# Minibinder substitutions against a Eubacteriales acyltransferase

The target was an acyltransferase from Eubacteriales, possibly a single domain.

Target sequence: MNKIGRYIYGTEEFVRKVFYKIFRESVIKSSLGNCGKNVHIAEKSDIKGIGNISIGDDVAIGPHALLWTTRANIIIKEKVVIGPRLSIITGDHKMNAVGKYMADVTDEEKDEENDQDVIIEKDVWIGANVTILKGVTVAEGCVIGGGV

Starting binder: MSRRFRIRPRPPADPNVPDVQVFEGDDPDRVAAVYRHRGQTLVAPIPREEEGQAEEIIERYARRYLN

Folding the sequences together gives this model.
């Protein structure tokens, strides 16, 4: 039982994972730009720009969500249900003309139009494996990602 | 007049061909393209002047973000 490094490592990792999951969700919700009631954010999210993310009441977000923003906002209105592996990215380089390589980076890297809000209106249902890029508004009541 | 397509699973005519649909949004200068293939969905804006290339553009996004 008291075997040294191996057991200490395993016990600490387990304790950190459990404590981190409980602590992380509370910290995430308190760090959001706005967080409503009855919000559930499942484990293993990857969140950048958390102060620019607003979540309304009665929202559930599945595990492995990737919410990446910097200057723009991610706005999720009330009663949105989101399956696993949602990705929202508000910033991106502009696509070059067909056939050009991304190595042809121009002044777009400084362009304010490069970041654009993503808005998910109320009563939206998002299934698994959905990726939403900058500038998208998902209208109220939409169902995305198939019949979950 | 914000008409949104309700996206539900439907079999494509050819499983090797992505299902791409284009929707109007609140921004008159852009449209939203929805790409669905092999259980994955990608939603991206397309400049309106490039709407004729929407399928090619969204497929490049898919290779970048869904691989």
């Amino acid at each position: 039982m008291n075997k040294i490094g191996r057991y200490i490592y395993g016990t600490e990792e387990f304790v950190r994972k459990v404590f981190y999951k409980i602590f992380r969700e509370s910290v995430i919700k308190s760090s959001l730009g706005n967080c409503g009631k009855n919000v559930h954010i499942a484990e293993k999210s990857d969140i950048k720009g958390i102060g620019n993310i607003s979540i309304g009441d009665d929202v559930a977000i599945g595990p492995h969500a990737l919410l990446w923003t910097t200057r723009a906002n991610i706005i999720i209105k009330e009663k949105v249900v989101i399956g696993p592996r949602l990705s929202i990215i508000t910033g991106d380089h502009k696509m070059n003309a067909v056939g050009k390589y991304m190595a042809d980076v121009t002044d777009e890297e400084k362009d304010e139009e490069n970041d654009q809000d993503v808005i998910i209106e109320k009563d939206v249902w998002i299934g698994a494996n959905v990726t939403i890029l900058k500038g998208v508004t998902v209208a109220e009541g939409c169902v995305i990602g198939g019949g979950v | 007049m914000s008409r949104r397509f309700r996206i539900r699973p439907r079999p494509p005519a050819d499983p090797n061909v992505p299902d791409v649909q284009v929707f109007e949004g609140d921004d008159p200068d852009r449209v939203a393209a929805v790409y669905r293939h092999r259980g994955q969905t990608l939603v991206a804006p397309i400049p309106r002047e490039e709407e004729g290339q929407a399928e090619e553009i969204i497929e490049r996004y898919a290779r970048r973000y869904l691989n």

All structures and binding outcomes here were computed, and none was checked by experiment.

## The fourth strand and the helix

The first design changed binder leucine 42 to threonine and leucine 66 to serine. Leu42, on the fourth strand, rested against target Thr131 and Leu133, while Leu66 only grazed Thr131. Predicted affinity came out level with the parent sequence. The variant could not be placed reliably, so the tie said little about its contacts.

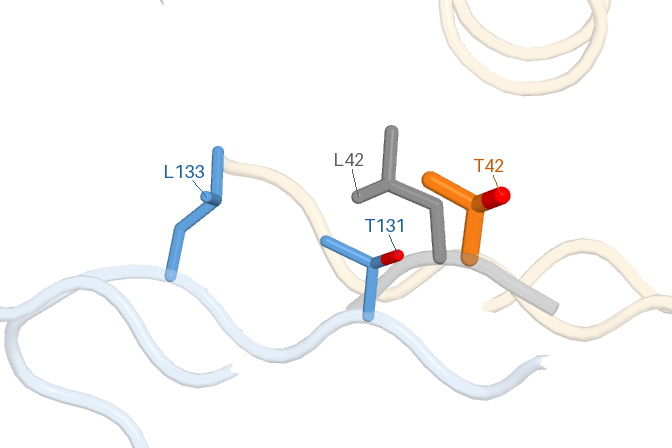
Leucine 42 to threonine beside target Thr131 and Leu133, with the old side chain gray, the new one orange and target residues blue. The close-ups each come from a single predicted structure, whose polar contacts are dashed; the text goes by what most predictions agree on, which may be fewer bonds.

Next came glutamine 53 to methionine and arginine 64 to lysine. Gln53 had no lasting target contact, and the helix residue Arg64 brushed target Asp92. The takeaway was that predicted binding held steady. Lys64 formed a salt bridge with Asp92, but that brought no evident benefit.

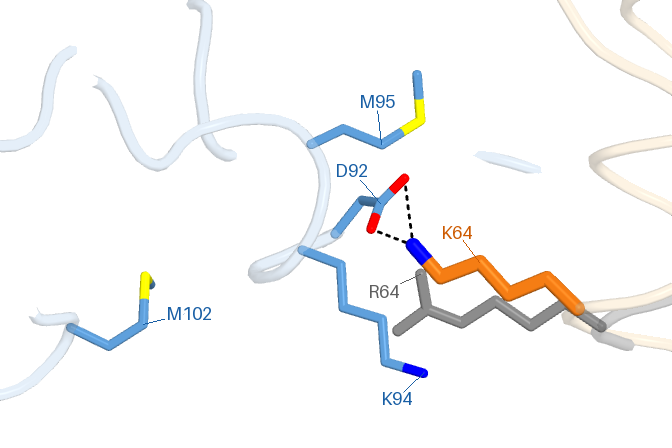
Arginine 64 to lysine, with target Asp92, Lys94, Met95 and Met102.

Arginine 64 to asparagine then removed the positive charge near target Asp92. As a result, predicted affinity was neither gained nor lost. Asn64 kept no steady contact, suggesting that the charge was dispensable.

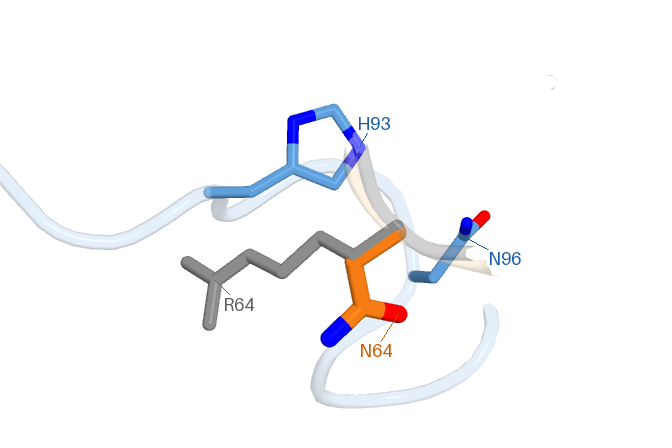
Arginine 64 to asparagine near target His93 and Asn96, with the old binder laid onto the new pose.

## The third and fourth strands and their surroundings

Arginine 30 to glutamate was paired with alanine 44 to lysine. Arg30 hydrogen-bonded to target Gln116, and Ala44 sat against target Leu133. The modelled interface was plausibly less stable. No dependable pose emerged, and either the charge reversal or the added bulk could have been responsible.

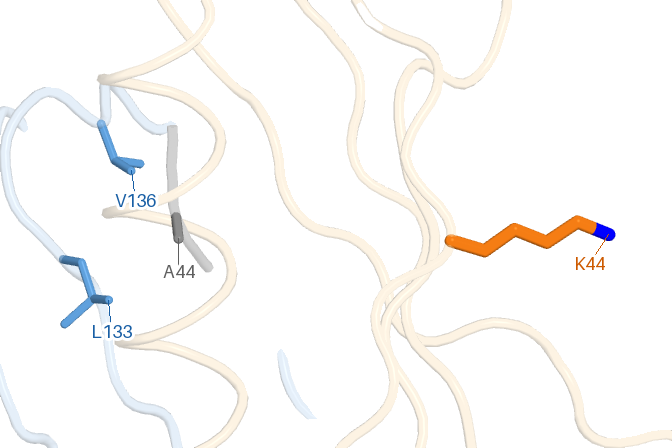
Alanine 44 to lysine beside target Leu133 and Val136, with the variant laid onto the earlier pose.

Another design combined glutamine 40 to arginine with glycine 52 to aspartate. Gln40 skimmed target Asn129, and Gly52 had no regular partner. Against the target, this made for an unchanged binder in the prediction. Its pose was uncertain, though neither original residue had offered much contact to lose.

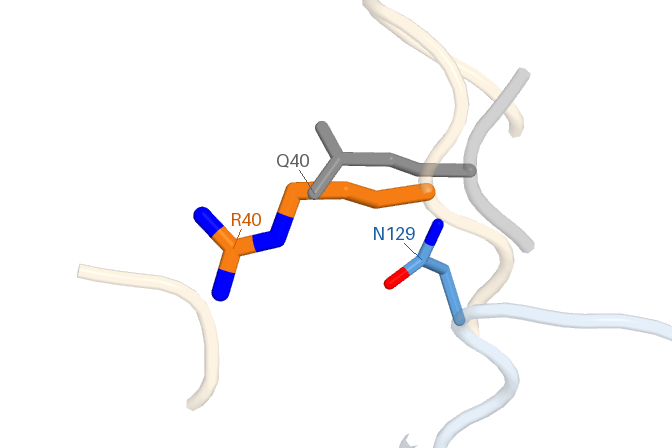
Glutamine 40 to arginine, with target Asn129.

Arginine 4 to glutamine came with valine 43 to tyrosine. Arg4 leaned on target Ala139. Val43 paired its backbone with target Thr131 and Leu133, and its side chain met Ile132 and Val136. The substitutions were predicted to leave the binder less potent than the parent sequence. No trustworthy pose resulted. A rigid ring may have crowded the strand pairing, but the Arg4 substitution could also have contributed.

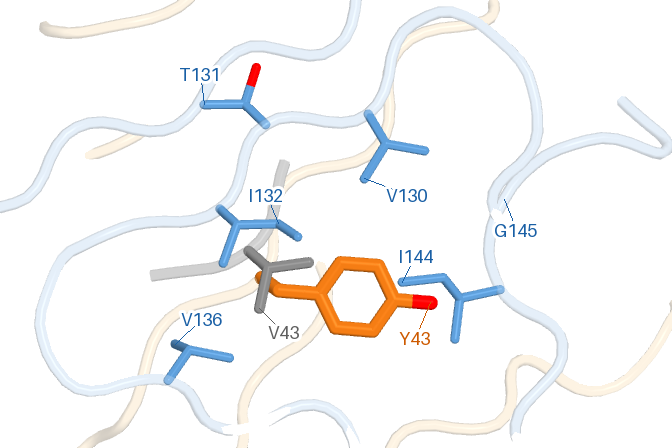
Valine 43 to tyrosine among target Val130, Thr131, Ile132, Val136, Ile144 and Gly145.

Arginine 30 to lysine and valine 43 to methionine altered the residues facing target Gln116 and the Ile132/Val136 patch, respectively. Predicted affinity was at parity. Lys30 kept the hydrogen bond, and Met43 preserved the pairing and packing while also reaching target Val138 and Ile144. A flexible hydrophobic chain apparently fitted, without a net gain.

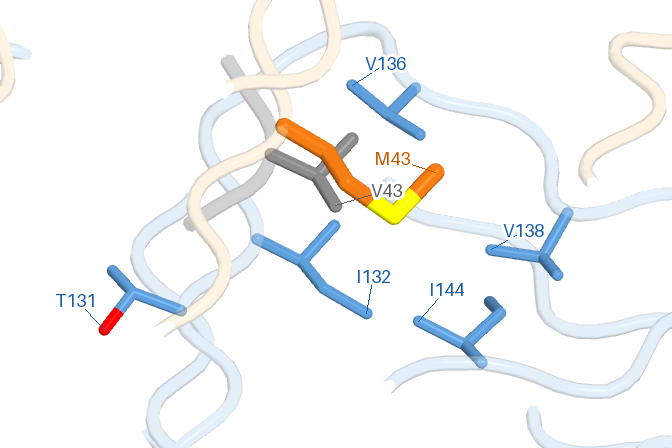
Valine 43 to methionine, with target Thr131, Ile132, Val136, Val138 and Ile144.

Alanine 44 to lysine was then made alone, at the contact with target Leu133. This time the takeaway was that predicted binding deteriorated, with no reliable pose. Lysine was therefore enough to hurt without Glu30, probably because a long, charged chain suited that hydrophobic contact poorly.

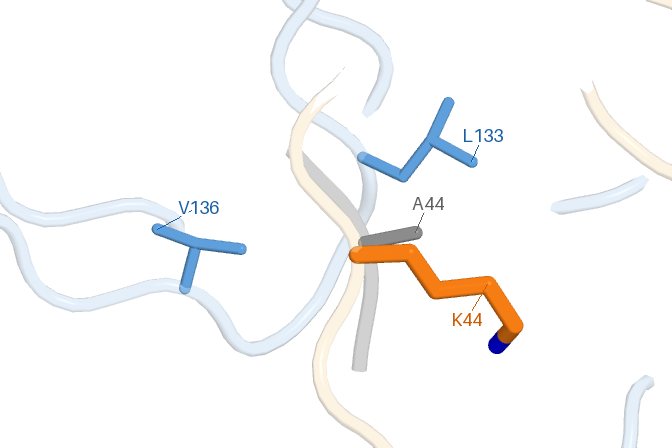
Alanine 44 to lysine, with target Leu133 and Val136.

Leucine 42 to glutamine was combined with tyrosine 65 to phenylalanine. Both original residues touched target Leu133, with Leu42 also meeting Thr131 and Tyr65 meeting Ile89. Predicted affinity was lost as a result. Without a settled pose, the added polarity at 42 could not be separated from the missing hydroxyl at 65.

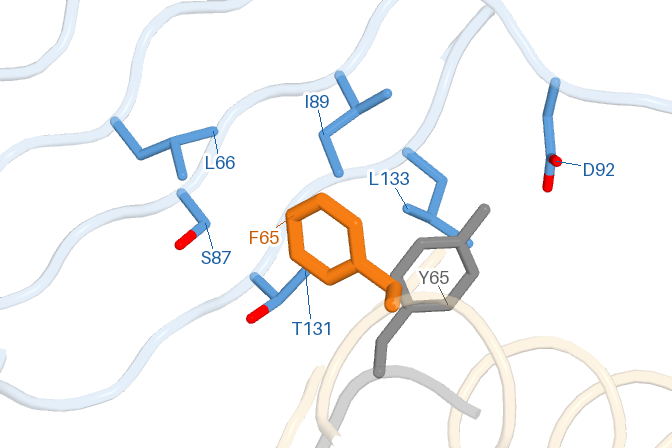
Tyrosine 65 to phenylalanine, laid onto the earlier pose, with target Leu66, Ser87, Ile89, Asp92, Thr131 and Leu133.

Valine 43 to alanine trimmed the side chain lying against target Ile132 and Val136. The computed interface was plausibly as stable as before, although the pose was doubtful. Backbone pairing, which alanine can also provide, may have mattered more here than side-chain bulk.

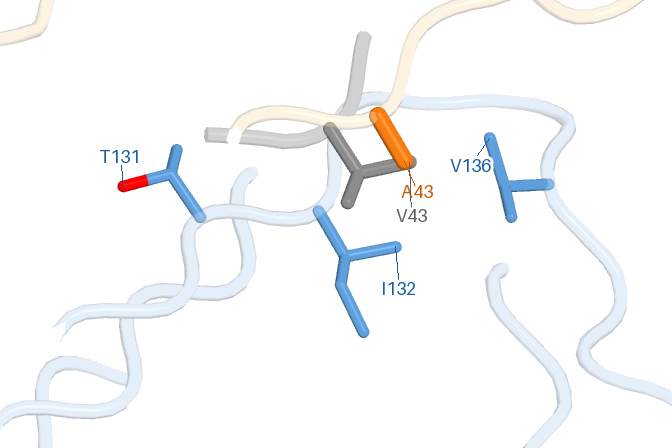
Valine 43 to alanine, with target Thr131, Ile132 and Val136.

## The N-terminal segment and the fourth strand

Arginine 8 to isoleucine accompanied leucine 42 to tyrosine. Arg8, in a loop, just reached target Val143, while Leu42 covered target Thr131 and Leu133. The pair made for a worse predicted binder. No convincing pose was found, and neither substitution could be singled out.

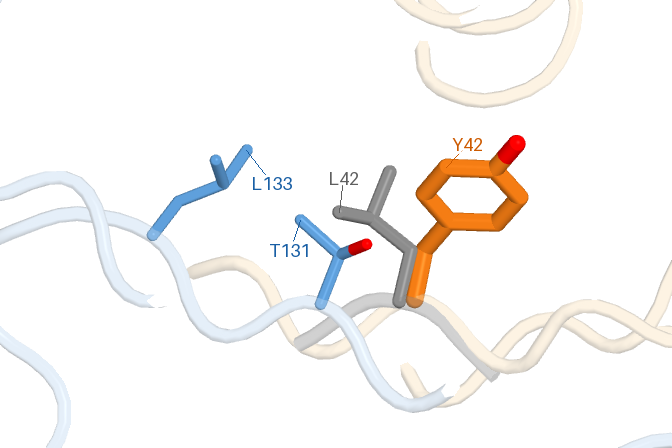
Leucine 42 to tyrosine, with target Thr131 and Leu133.

Arginine 8 to asparagine, made alone, revisited the faint contact with target Val143. It was predicted to render the binder far more potent, and this design became the parent sequence. Asn8 nestled against target Cys142 and hydrogen-bonded to the Val143 backbone. Nearby, binder Phe5 gained backbone pairing with target Thr137, Arg6 bonded to the Glu140 backbone, and Pro9 met Ile144. The short amide probably anchored the loop and helped the whole segment settle.

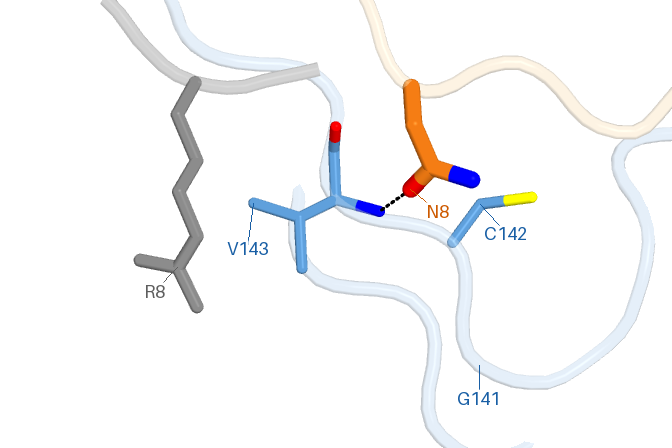
Arginine 8 to asparagine beside target Gly141, Cys142 and Val143, with the old binder laid onto the new pose.

Phenylalanine 5 to serine replaced a first-strand residue that lay on target Val136 and paired its backbone with Thr137 and Ala139. Predicted affinity showed a large loss. Ser5 made no lasting contact, binder Arg4 left target Thr137 and Ala139, and Arg6 lost its bond to Glu140. The ring's packing seemed to hold this stretch in place.

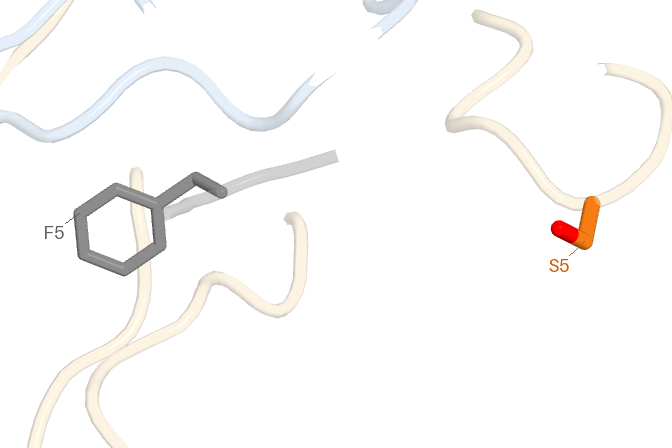
Phenylalanine 5 to serine, with the old binder laid onto the new pose and no target residue near enough to draw.

Leucine 42 to serine shortened the side chain covering target Thr131 and Leu133. The takeaway was that predicted binding deteriorated sharply. Ser42 merely brushed Thr131, and hydrogen bonds from binder Arg30 and Gly39 to the backbones of target Gly135 and Gly147 disappeared. Lost hydrophobic cover was the likely cause. Threonine's earlier tie might have reflected its methyl group, but came with a different parent sequence and a second substitution.

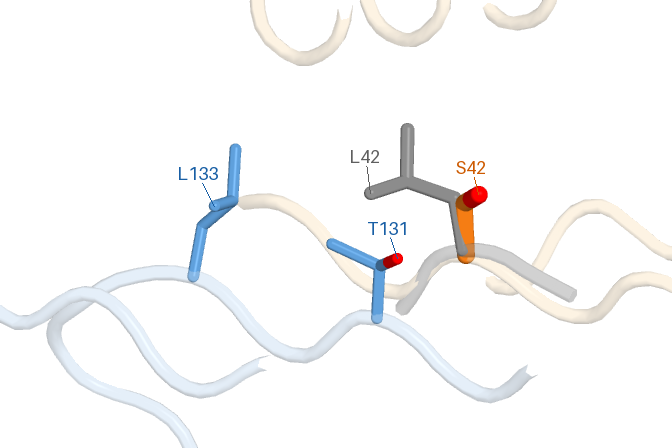
Leucine 42 to serine, with target Thr131 and Leu133.

## The helix and the strands

Arginine 36 to serine was paired with arginine 64 to glutamate. Arg36 hydrogen-bonded to the backbone of target Gly145, and Arg64 now rested on target His93. Predicted affinity was gained as a result, and both substitutions entered the parent sequence. Ser36 had no steady contact, while Glu64 lightly touched target Lys94. An acid may have suited that lysine better than the basic or neutral residues tried before, but neither substitution was isolated.

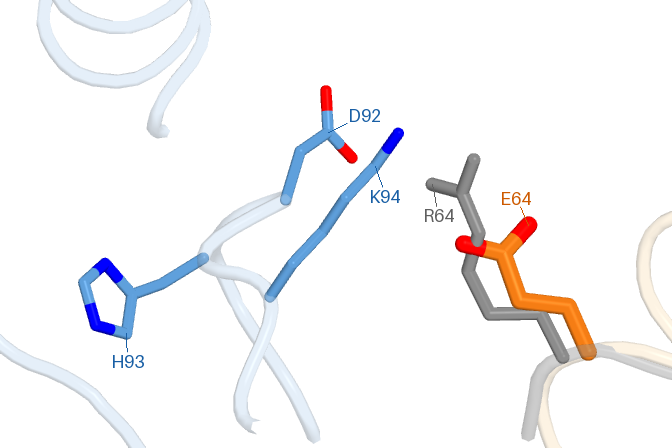
Arginine 64 to glutamate, with target Asp92, His93 and Lys94.

Phenylalanine 5 to threonine came with threonine 41 to tryptophan. Phe5 held its place along target Val136, Thr137 and Ala139, while Thr41 paired with target Asn129 and Thr131 and touched Val130. The modelled interface was plausibly far less stable. Trp41 kept its contacts and added target Ile144 and Gly145, but Thr5 retained only the Thr137 pairing. Binder Ile7 shifted from Ile144 to Val136, Asn8 left Cys142, and Arg6 took up a salt bridge with target Glu121 as Arg4 lost contact with it. Losing the ring fitted the Ser5 result, though tryptophan may also have displaced the loop.

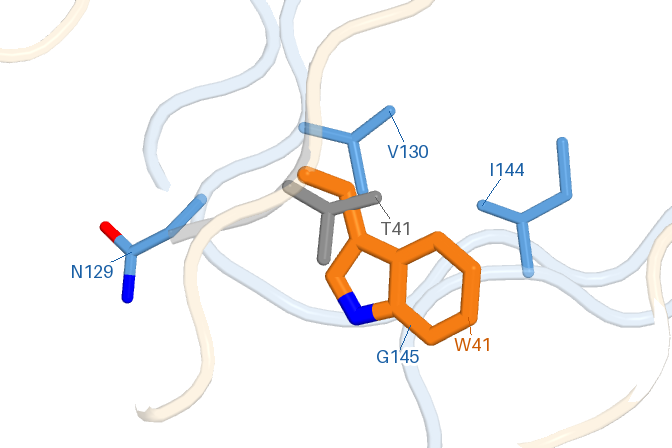
Threonine 41 to tryptophan, with target Asn129, Val130, Ile144 and Gly145.

Valine 43 to lysine and proline 45 to lysine were made together. Val43 occupied the target's Ile132/Val136 patch, and Pro45 lay against target Lys134, Gly135 and Val136. They made for a far worse predicted binder, with no credible pose. Burying charge on a hydrophobic patch, or repulsion from Lys134, could have explained it.

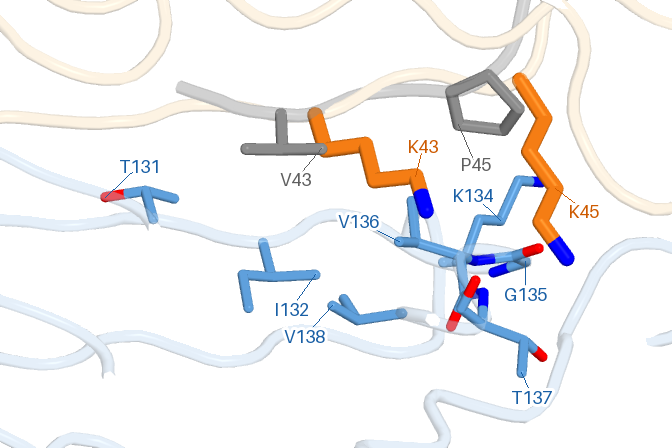
Valine 43 to lysine and proline 45 to lysine, laid onto the earlier pose, with target Thr131, Ile132 and Lys134 through Val138.

Arginine 30 to phenylalanine was combined with glutamine 53 to arginine. Arg30 hydrogen-bonded to target Gln116 and the Gly135 backbone, whereas Gln53 had no consistent partner. The pair was predicted to render the binder more potent, and both were carried forward. Neither new residue touched the target steadily, but binder Met1 gained backbone hydrogen bonds to target Asp117, and Ser2 settled against it. The effect looked indirect, and the contacts did not reveal which substitution caused it.

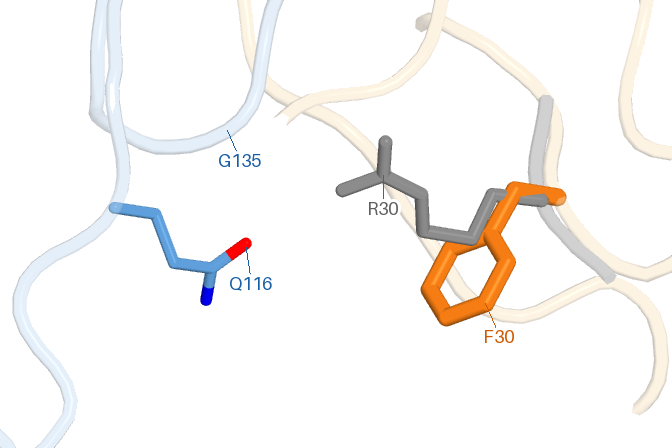
Arginine 30 to phenylalanine, with target Gln116 and Gly135.

Isoleucine 7 to phenylalanine enlarged a loop residue resting on target Ile144. Predicted affinity stayed level, so the parent sequence was kept. Phe7 additionally reached target Val136, Val138 and Cys142, but binder Asn8 and Pro9 lost their holds on Cys142, Val143 and Ile144. The gains and losses probably cancelled.

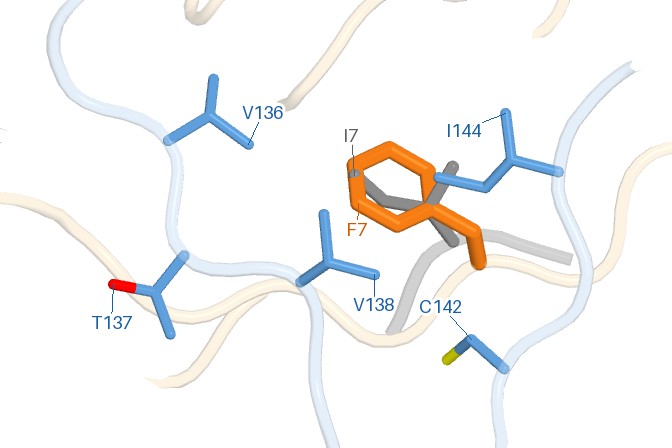
Isoleucine 7 to phenylalanine, with target Val136, Thr137, Val138, Cys142 and Ile144.

## The whole interface

The best design carried Asn8, Phe30, Ser36, Arg53 and Glu64. It was predicted to bind far better than the starting sequence, with a confidently modelled interface.

Final binder: MSRRFRINPRPPADPNVPDVQVFEGDDPDFVAAVYSHRGQTLVAPIPREEEGRAEEIIERYAREYLN

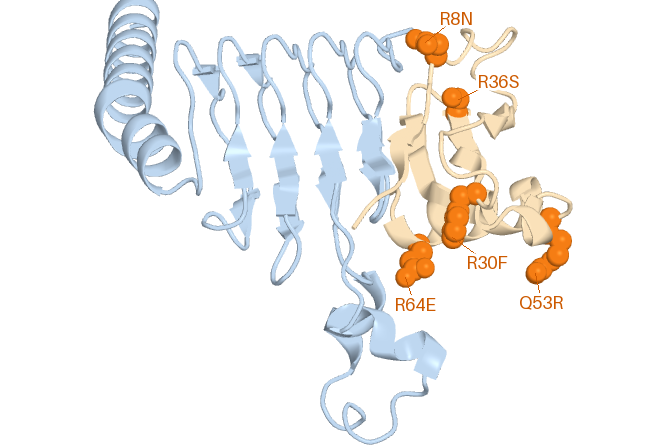
The final complex, with the target pale blue, the binder pale orange and side chains differing from the start as orange spheres.

The predictions favored a binder that paired backbones with the target in two places: binder residues 41 and 43 along target Asn129 to Leu133, and residues 3 and 5 along Gly135 to Ala139. Hydrophobic side chains supported both, with Phe5 on target Val136 and Leu42, Ala44, Tyr61 and Tyr65 around target Leu133. Position 43 accepted small or flexible nonpolar residues. Position 8 favored asparagine, a short amide able to bond to the target's Val143 backbone. Glu64, Ser36, Phe30 and Arg53 were supported only as pairs.

The predictions argued against serine at binder position 5 or 42 and lysine at 44, and, from combined substitutions only, against lysine at 43 and 45 or large aromatics at 41 to 43. Extra contacts were not enough in themselves, particularly when they came at the expense of the loop around Asn8.